Nanobody recognition of a DUF2202 domain-containing protein

The site on this DUF2202 domain-containing protein from Methanothrix sp. poses a mixed chemical problem. Its largely helical surface sets methionine, leucine and alanine among many charged side chains, mostly acidic, so a binder must cover nonpolar groups without burying charges that lack a partner. All structures and binding effects described here are computed, not measured.

Target sequence: VKRLLDRYSLPDPRMGEGEFANETLQDLYNDLVAQGSVSVRDALMAGAAIEEIDILDLEEYMAQTDKEDILLVYANLLRGSENHLRAFANNLERQRVEYTPQYLSEEEYRSIMEA

Starting nanobody: EVQLVESGGGLVQPGGSLRLSCAASGYTFRIIVMGWYRQAPGKGREFVAAITRGGGTGYADSVKGRFTISRDNSKNTVYLQMNSLRAEDTAVYYCAALYLGPELTRYWGQGTQVTVSS

Predicted starting complex, target first:
Amino acid sequence: VKRLLDRYSLPDPRMGEGEFANETLQDLYNDLVAQGSVSVRDALMAGAAIEEIDILDLEEYMAQTDKEDILLVYANLLRGSENHLRAFANNLERQRVEYTPQYLSEEEYRSIMEA
Amino acid sequence: EVQLVESGGGLVQPGGSLRLSCAASGYTFRIIVMGWYRQAPGKGREFVAAITRGGGTGYADSVKGRFTISRDNSKNTVYLQMNSLRAEDTAVYYCAALYLGPELTRYWGQGTQVTVSS
Repeated sequence: VKRLLDRYSLPDPRMGEGEFANETLQDLYNDLVAQGSVSVRDALMAGAAIEEIDILDLEEYMAQTDKEDILLVYANLLRGSENHLRAFANNLERQRVEYTPQYLSEEEYRSIMEA
Repeated sequence: EVQLVESGGGLVQPGGSLRLSCAASGYTFRIIVMGWYRQAPGKGREFVAAITRGGGTGYADSVKGRFTISRDNSKNTVYLQMNSLRAEDTAVYYCAALYLGPELTRYWGQGTQVTVSS
């Protein structure tokens, strides 16, 4: 899928909706922190950055198609990535870190955080 | 709730250039893609170009290399620079915005005519 299929991999409806993706990200975070390989702050920053990249990629894919069924799948994945980004940013705030977007524009980031 | 207003269409000779503009107003926070479609008489509406909020662009094969989509620093206006125009580019050009609210919604402008004629 590559990409669109990516279909497979990103827009796949079988991705357990944000919950599955959340569990996988939560597992990675827990493993990195438990191994002492990164700090909690660094793991949260990496997770947020990954979600920003996913958001940009999904938007790019949505710009390249006008097929409604594909757009609806991408829209659901995009909402999931926005939810994950908000979760990472909120956890960083609890660590007393204000997250500044690394890939999204400030305007787009703010619109996601305020949604 | 979102309104799109196109401008810049007109008559031009083959090989010429035009620049279309589309200004968005209203609740624009959640517009994730803006772009252009066109419809020639008797044909369906076809994709031309799009730009995302993050700056990514996409083009139909028939216009790659000749058309460039961009947006201004205010982010509420997108442009389509059309160079090397051909007779087959003649169409009504529609601005479109893809809005991600509780449901995905596509908004359309009223259209602006582009005519390429020798």

Numbering runs sequentially along each chain, without an antibody scheme. In the starting model, Leu98, Leu100 and Leu104 of the binder's CDR3 loop cover a patch that includes target Met62, Leu71, Ala75 and Leu78, while CDR1 Arg30 pairs with target Glu82. Each design is built on and compared with the reference, the best design so far.

With Thr52 to Tyr and Arg53 to Lys in CDR2, plus Leu98 to Ile and Pro102 to Glu in CDR3, the binder is predicted to bind far less tightly. The original residues meet target Glu59, Glu108, Met62 and Arg79, respectively. The variant cannot be placed reliably, so its new contacts are unknown.

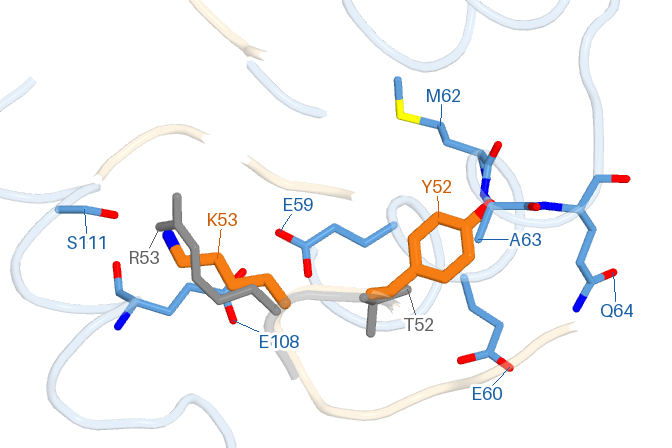
Thr52 to Tyr and Arg53 to Lys, overlaid on the reference pose near target Glu59 and Glu108, with old side chains gray, new ones orange and target residues blue. Throughout, dashed lines are the polar contacts of just the one model drawn; some don't hold up in repeat predictions, and the text doesn't count them.

Assessed with Leu100 to Phe, Leu104 to Met and Arg106 to Phe, all in CDR3, the binder falls far below the reference in prediction. Both leucines originally lie against target Ala75 and its neighbours. The replacements may fit that surface poorly, though no dependable structure confirms this.

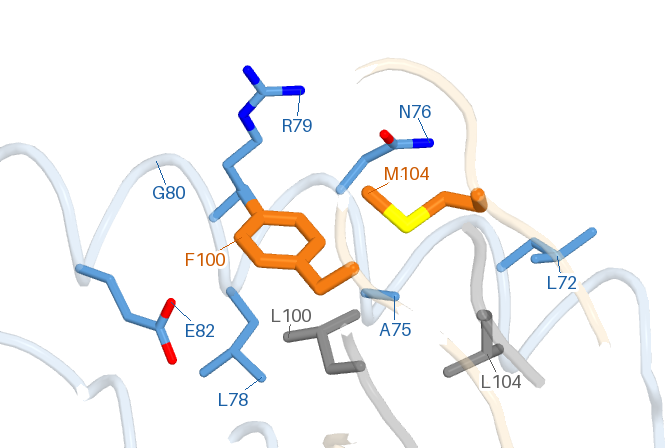
Leu100 to Phe and Leu104 to Met beside target Leu72, Ala75 and Leu78.

Owing to Thr52 to Arg, Gly54 to Ser and Leu104 to Ala, the modelled complex weakens greatly. Its geometry is uncertain, but alanine probably cannot replace Leu104 against target Met62, Leu71, Leu72 and Ala75. The CDR2 changes near target Glu59 may also contribute.

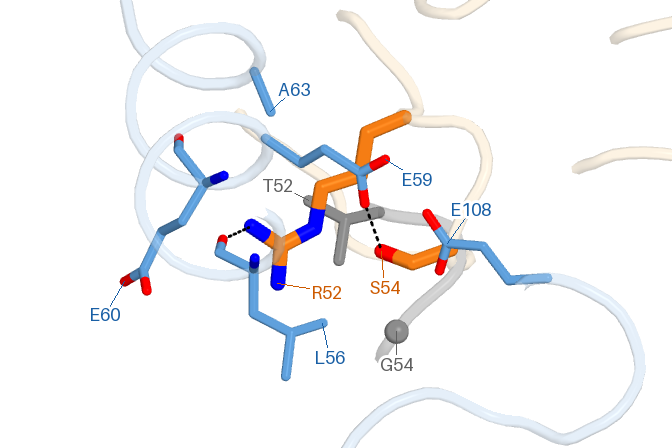
Thr52 to Arg and Gly54 to Ser near target Leu56, Glu59 and Glu108.

The predicted grip of the variant with Val33 to Ile in CDR1, plus Thr52 to Asn and Gly58 to Thr in CDR2, tightens. The larger Ile33 keeps valine's contact with target Ala63 and also reaches Glu59 and Met62. Binder Asn52 hydrogen-bonds to target Glu59, where threonine only rested, and Thr58 meets target Glu60 and Gln64, where glycine had no steady partner. Framework Tyr37 also gains hydrogen bonds to the target backbone. This design becomes the reference.

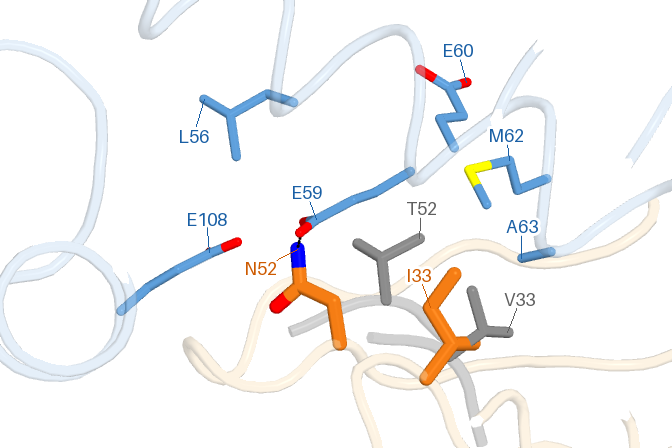
Val33 to Ile and Thr52 to Asn beside target Glu59, Met62 and Ala63.

Given Ile33 to Leu, Ala50 to Ser, Gly54 to Ile and Glu103 to Asp, the binder is expected to bind far worse. Of the replaced residues, only Ile33 makes substantial contact, around target Met62. Leucine's different branching may matter, as may crowding at binder position 54, but no trustworthy arrangement emerges.

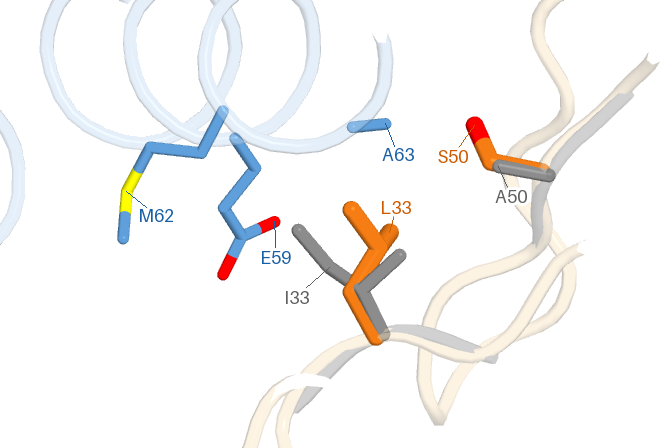
Ile33 to Leu and Ala50 to Ser on the reference pose, with target Glu59, Met62 and Ala63.

With Thr58 to Arg, Leu98 to Pro, Gly101 to Ser and Leu104 to Tyr, computed binding is much weaker. In the reference, both leucines cover target Met62 and Leu71, and the Gly101 backbone bonds to target Arg79. The new placement is unresolved, but adding proline and removing glycine could distort CDR3.

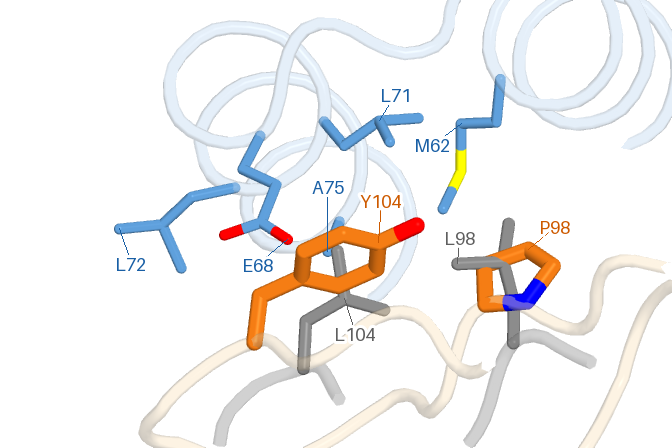
Leu104 to Tyr and Leu98 to Pro near target Met62, Leu71 and Ala75.

Evaluated with Asn52 to Gly, Leu100 to Ile and Arg106 to Asn, the binder is predicted to underperform the reference badly. Glycine removes the side chain that bonds to target Glu59, and asparagine may be too short to reach target Thr65 and Asp66 as Arg106 does. No reliable complex is available to check this.

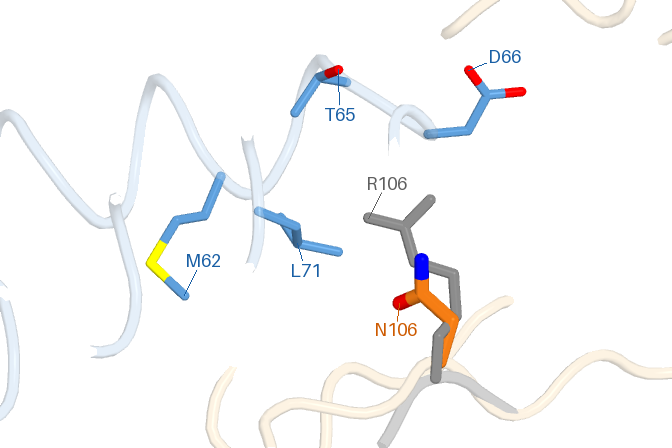
Arg106 to Asn on the reference pose, beside target Thr65 and Asp66.

As a result of Gly54 to Thr, Leu98 to Val, Leu100 to Phe and Gly101 to Ala, the predicted complex weakens sharply. Binder Leu98 normally meets target Met62 and Leu71, and Leu100 meets target Leu78 and Arg79. Shrinking one and enlarging the other plausibly spoils the fit, although the new contacts are undetermined.

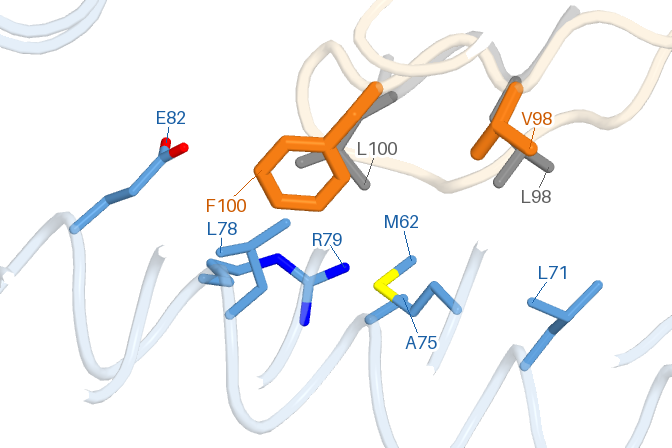
Leu100 to Phe and Leu98 to Val near target Met62, Leu78 and Arg79.

The modelled grip of the variant with Arg53 to Asn, Leu98 to Val, Glu103 to Lys and Arg106 to Gly loosens greatly. In the reference, Arg53 forms salt bridges with target Glu59, Glu82 and Glu108, which neutral asparagine cannot do. That is one likely cost in a design that finds no convincing position.

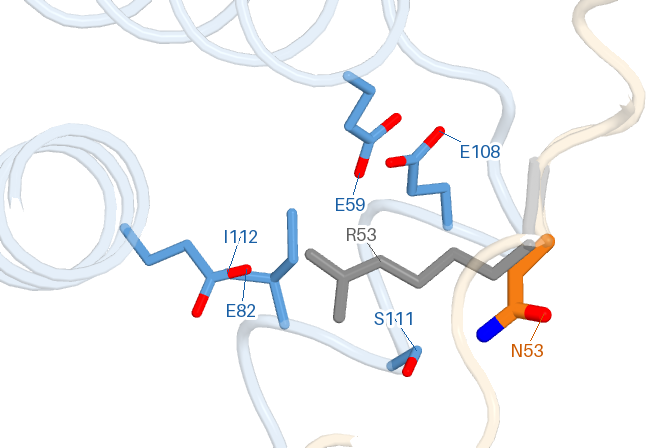
Arg53 to Asn on the reference pose, among target Glu59, Glu82 and Glu108.

If the binder is given Asn52 to Thr alone, it is expected to bind better. The restored threonine trades the hydrogen bond to target Glu59 for packing against Glu59 and Glu60, while CDR1 Phe29 gains contact with target Ser111 and Glu114. Packing seems to outweigh the bond in this setting. This design becomes the reference, and its lead over the start supports Ile33 and Thr58 as a pair.

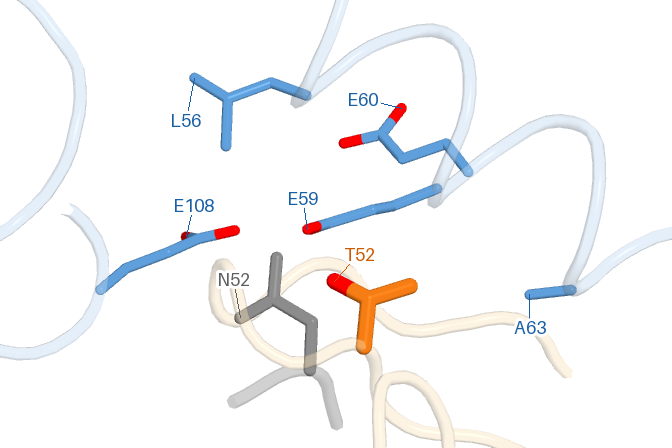
Asn52 to Thr beside target Glu59 and Glu60.

With Ile33 to Met, Ala50 to Met, Arg53 to His and Arg106 to Val, predicted binding is far less tight. The reference's Arg53 pairs with target glutamates and its Arg106 with target Asp66. Losing both charges probably hurts on this acidic surface, though the variant's orientation is unclear.

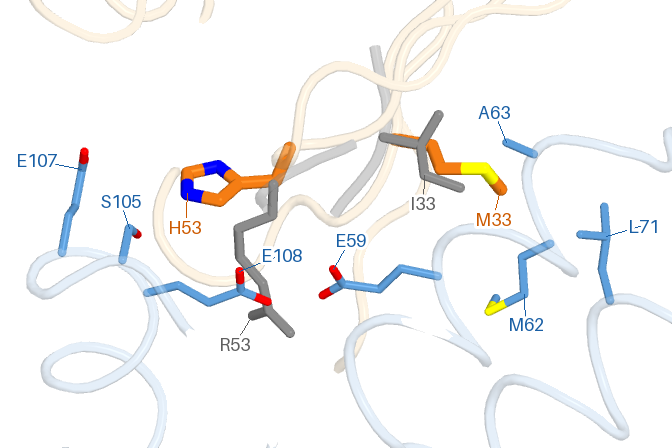
Arg53 to His and Ile33 to Met near target Glu59, Met62 and Glu108.

Assessed with Ile32 to Val, Thr52 to Ser and Arg53 to Ser, the binder trails the reference widely in the calculation. Each side chain shrinks, which could thin CDR1 packing on target Met62 and Leu78 and strip CDR2 of its glutamate contacts. No credible binding mode results.

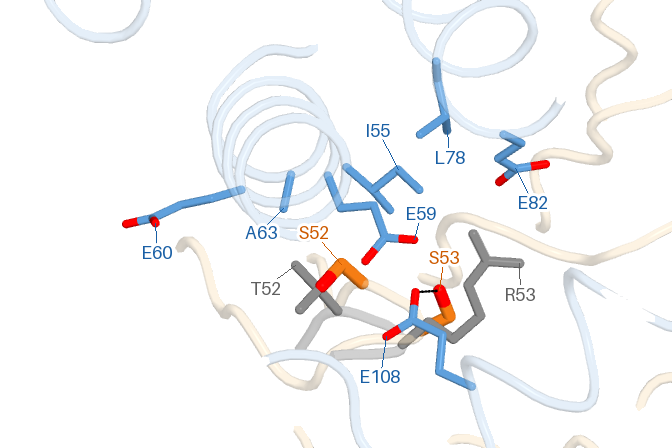
Arg53 to Ser and Thr52 to Ser near target Glu59, Glu82 and Glu108.

Owing to Gly54 to Ser alone, the modelled complex weakens. The glycine backbone hydrogen-bonds to target Glu59 and Glu108, whereas serine only grazes them, and binder Thr52 loses target Glu60. With these neighbours, serine appears to displace CDR2.

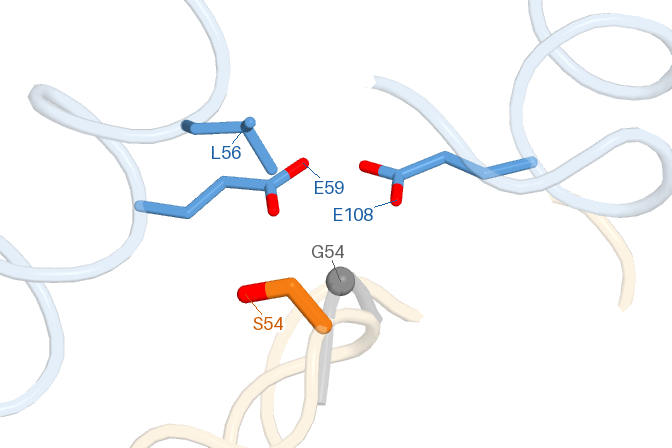
Gly54 to Ser beside target Leu56, Glu59 and Glu108.

The computed grip of the variant with Phe29 to Val, Arg53 to Gly, Gly54 to His and Leu100 to Val loosens severely. The changes remove the Arg53 salt bridges and may disturb packing on target Ser111 and Leu78. Without a dependable structure, the cause remains open.

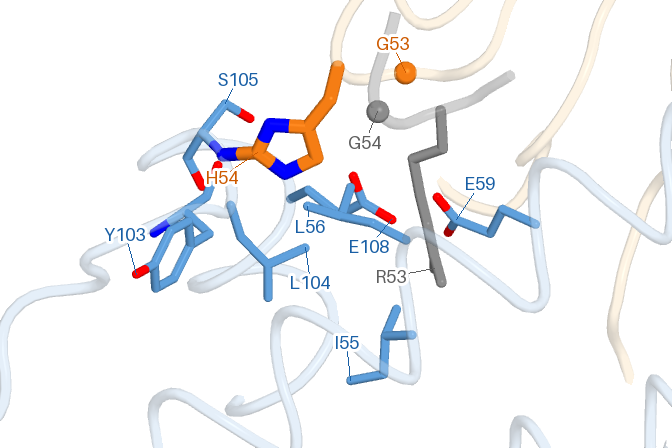
Gly54 to His and Arg53 to Gly near target Glu59, Ser105 and Glu108.

Given Thr28 to Ile, Thr58 to Asn, Pro102 to Asp and Leu104 to Phe, the binder is expected to bind much worse. Its Ile28 stays off the target, Asn58 still meets target Gln64, and Phe104 keeps leucine's partners. Despite its charge, Asp102 only brushes target Arg79 and loses proline's backbone bond. That loss, with Phe29 leaving target Ser111 and Glu114, may explain part of the drop.

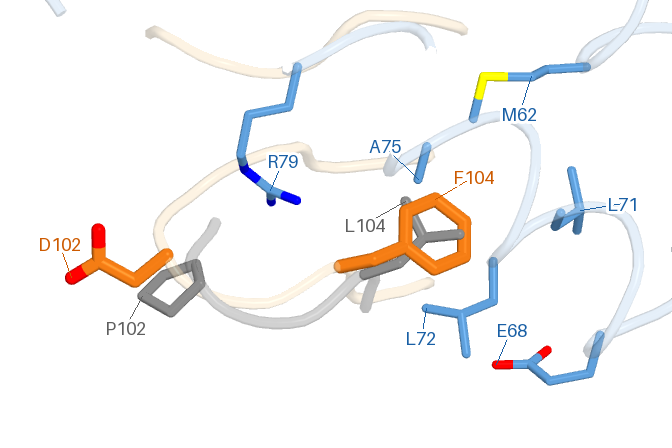
Leu104 to Phe and Pro102 to Asp near target Met62, Leu71 and Arg79.

With Phe29 to Tyr, Thr52 to Asn, Gly54 to Ser and Tyr99 to Glu, the binder is predicted to bind more tightly. Its Tyr29 hydrogen-bonds to target Ser111 and Glu114, where phenylalanine only packed, and Asn52 regains the bond to target Glu59. Binder Ser54 now lies against target Leu104 and bonds to target Ser105 and Glu108, while CDR3 position 99 has no steady contact before or after. Asn52 and Ser54 are each disfavored alone, so their effect seems to depend on each other or on the accompanying changes. All four substitutions are kept.

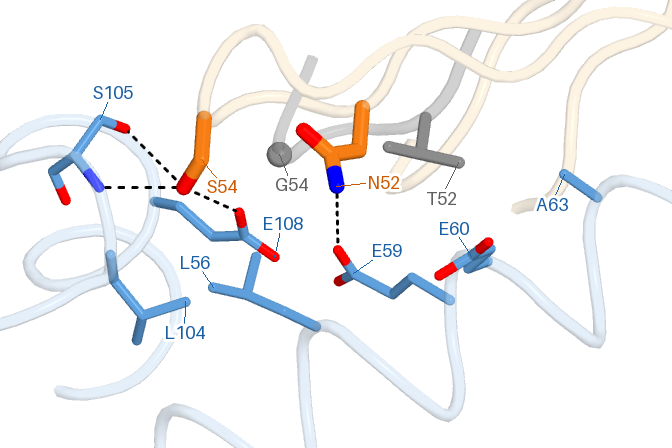
Gly54 to Ser and Thr52 to Asn beside target Glu59, Ser105 and Glu108.

This design is the best overall, with a confidently modelled interface and far better predicted binding than the start. It differs by Tyr29, Ile33, Asn52, Ser54, Thr58 and Glu99.

Final sequence: EVQLVESGGGLVQPGGSLRLSCAASGYTYRIIIMGWYRQAPGKGREFVAAINRSGGTTYADSVKGRFTISRDNSKNTVYLQMNSLRAEDTAVYYCAALELGPELTRYWGQGTQVTVSS

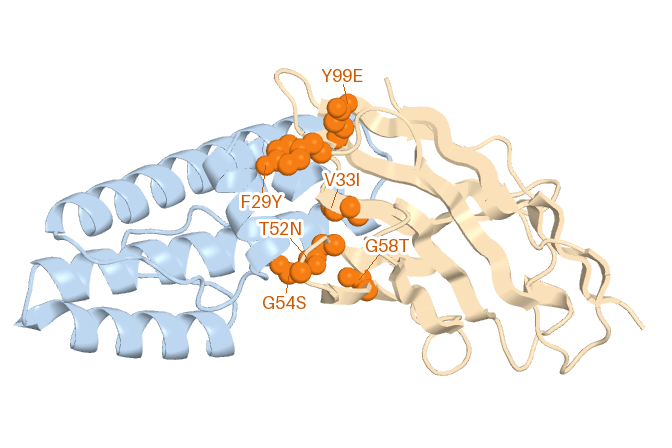
The final complex, with the target pale blue, the binder pale orange and substituted side chains as orange spheres.

The predictions favor an aliphatic centre, with binder Ile33, Leu98, Leu100 and Leu104 covering the patch around target Met62 and Ala75, and the Gly101 and Pro102 backbone holding target Arg79. Around it they favor positive charges and hydrogen-bond donors: Arg30 at target Glu82, Arg53 among the glutamates (finally target Glu107), Tyr29 at target Glu114, and Tyr37, Arg45 and Arg106 at target Thr65 and Asp66. Binder positions 52 and 54 suit compact polar residues, or glycine at 54, and are best judged together. The predictions disfavor replacing Arg53 or those CDR3 leucines: every design that does so fares far worse, although each also carries other substitutions.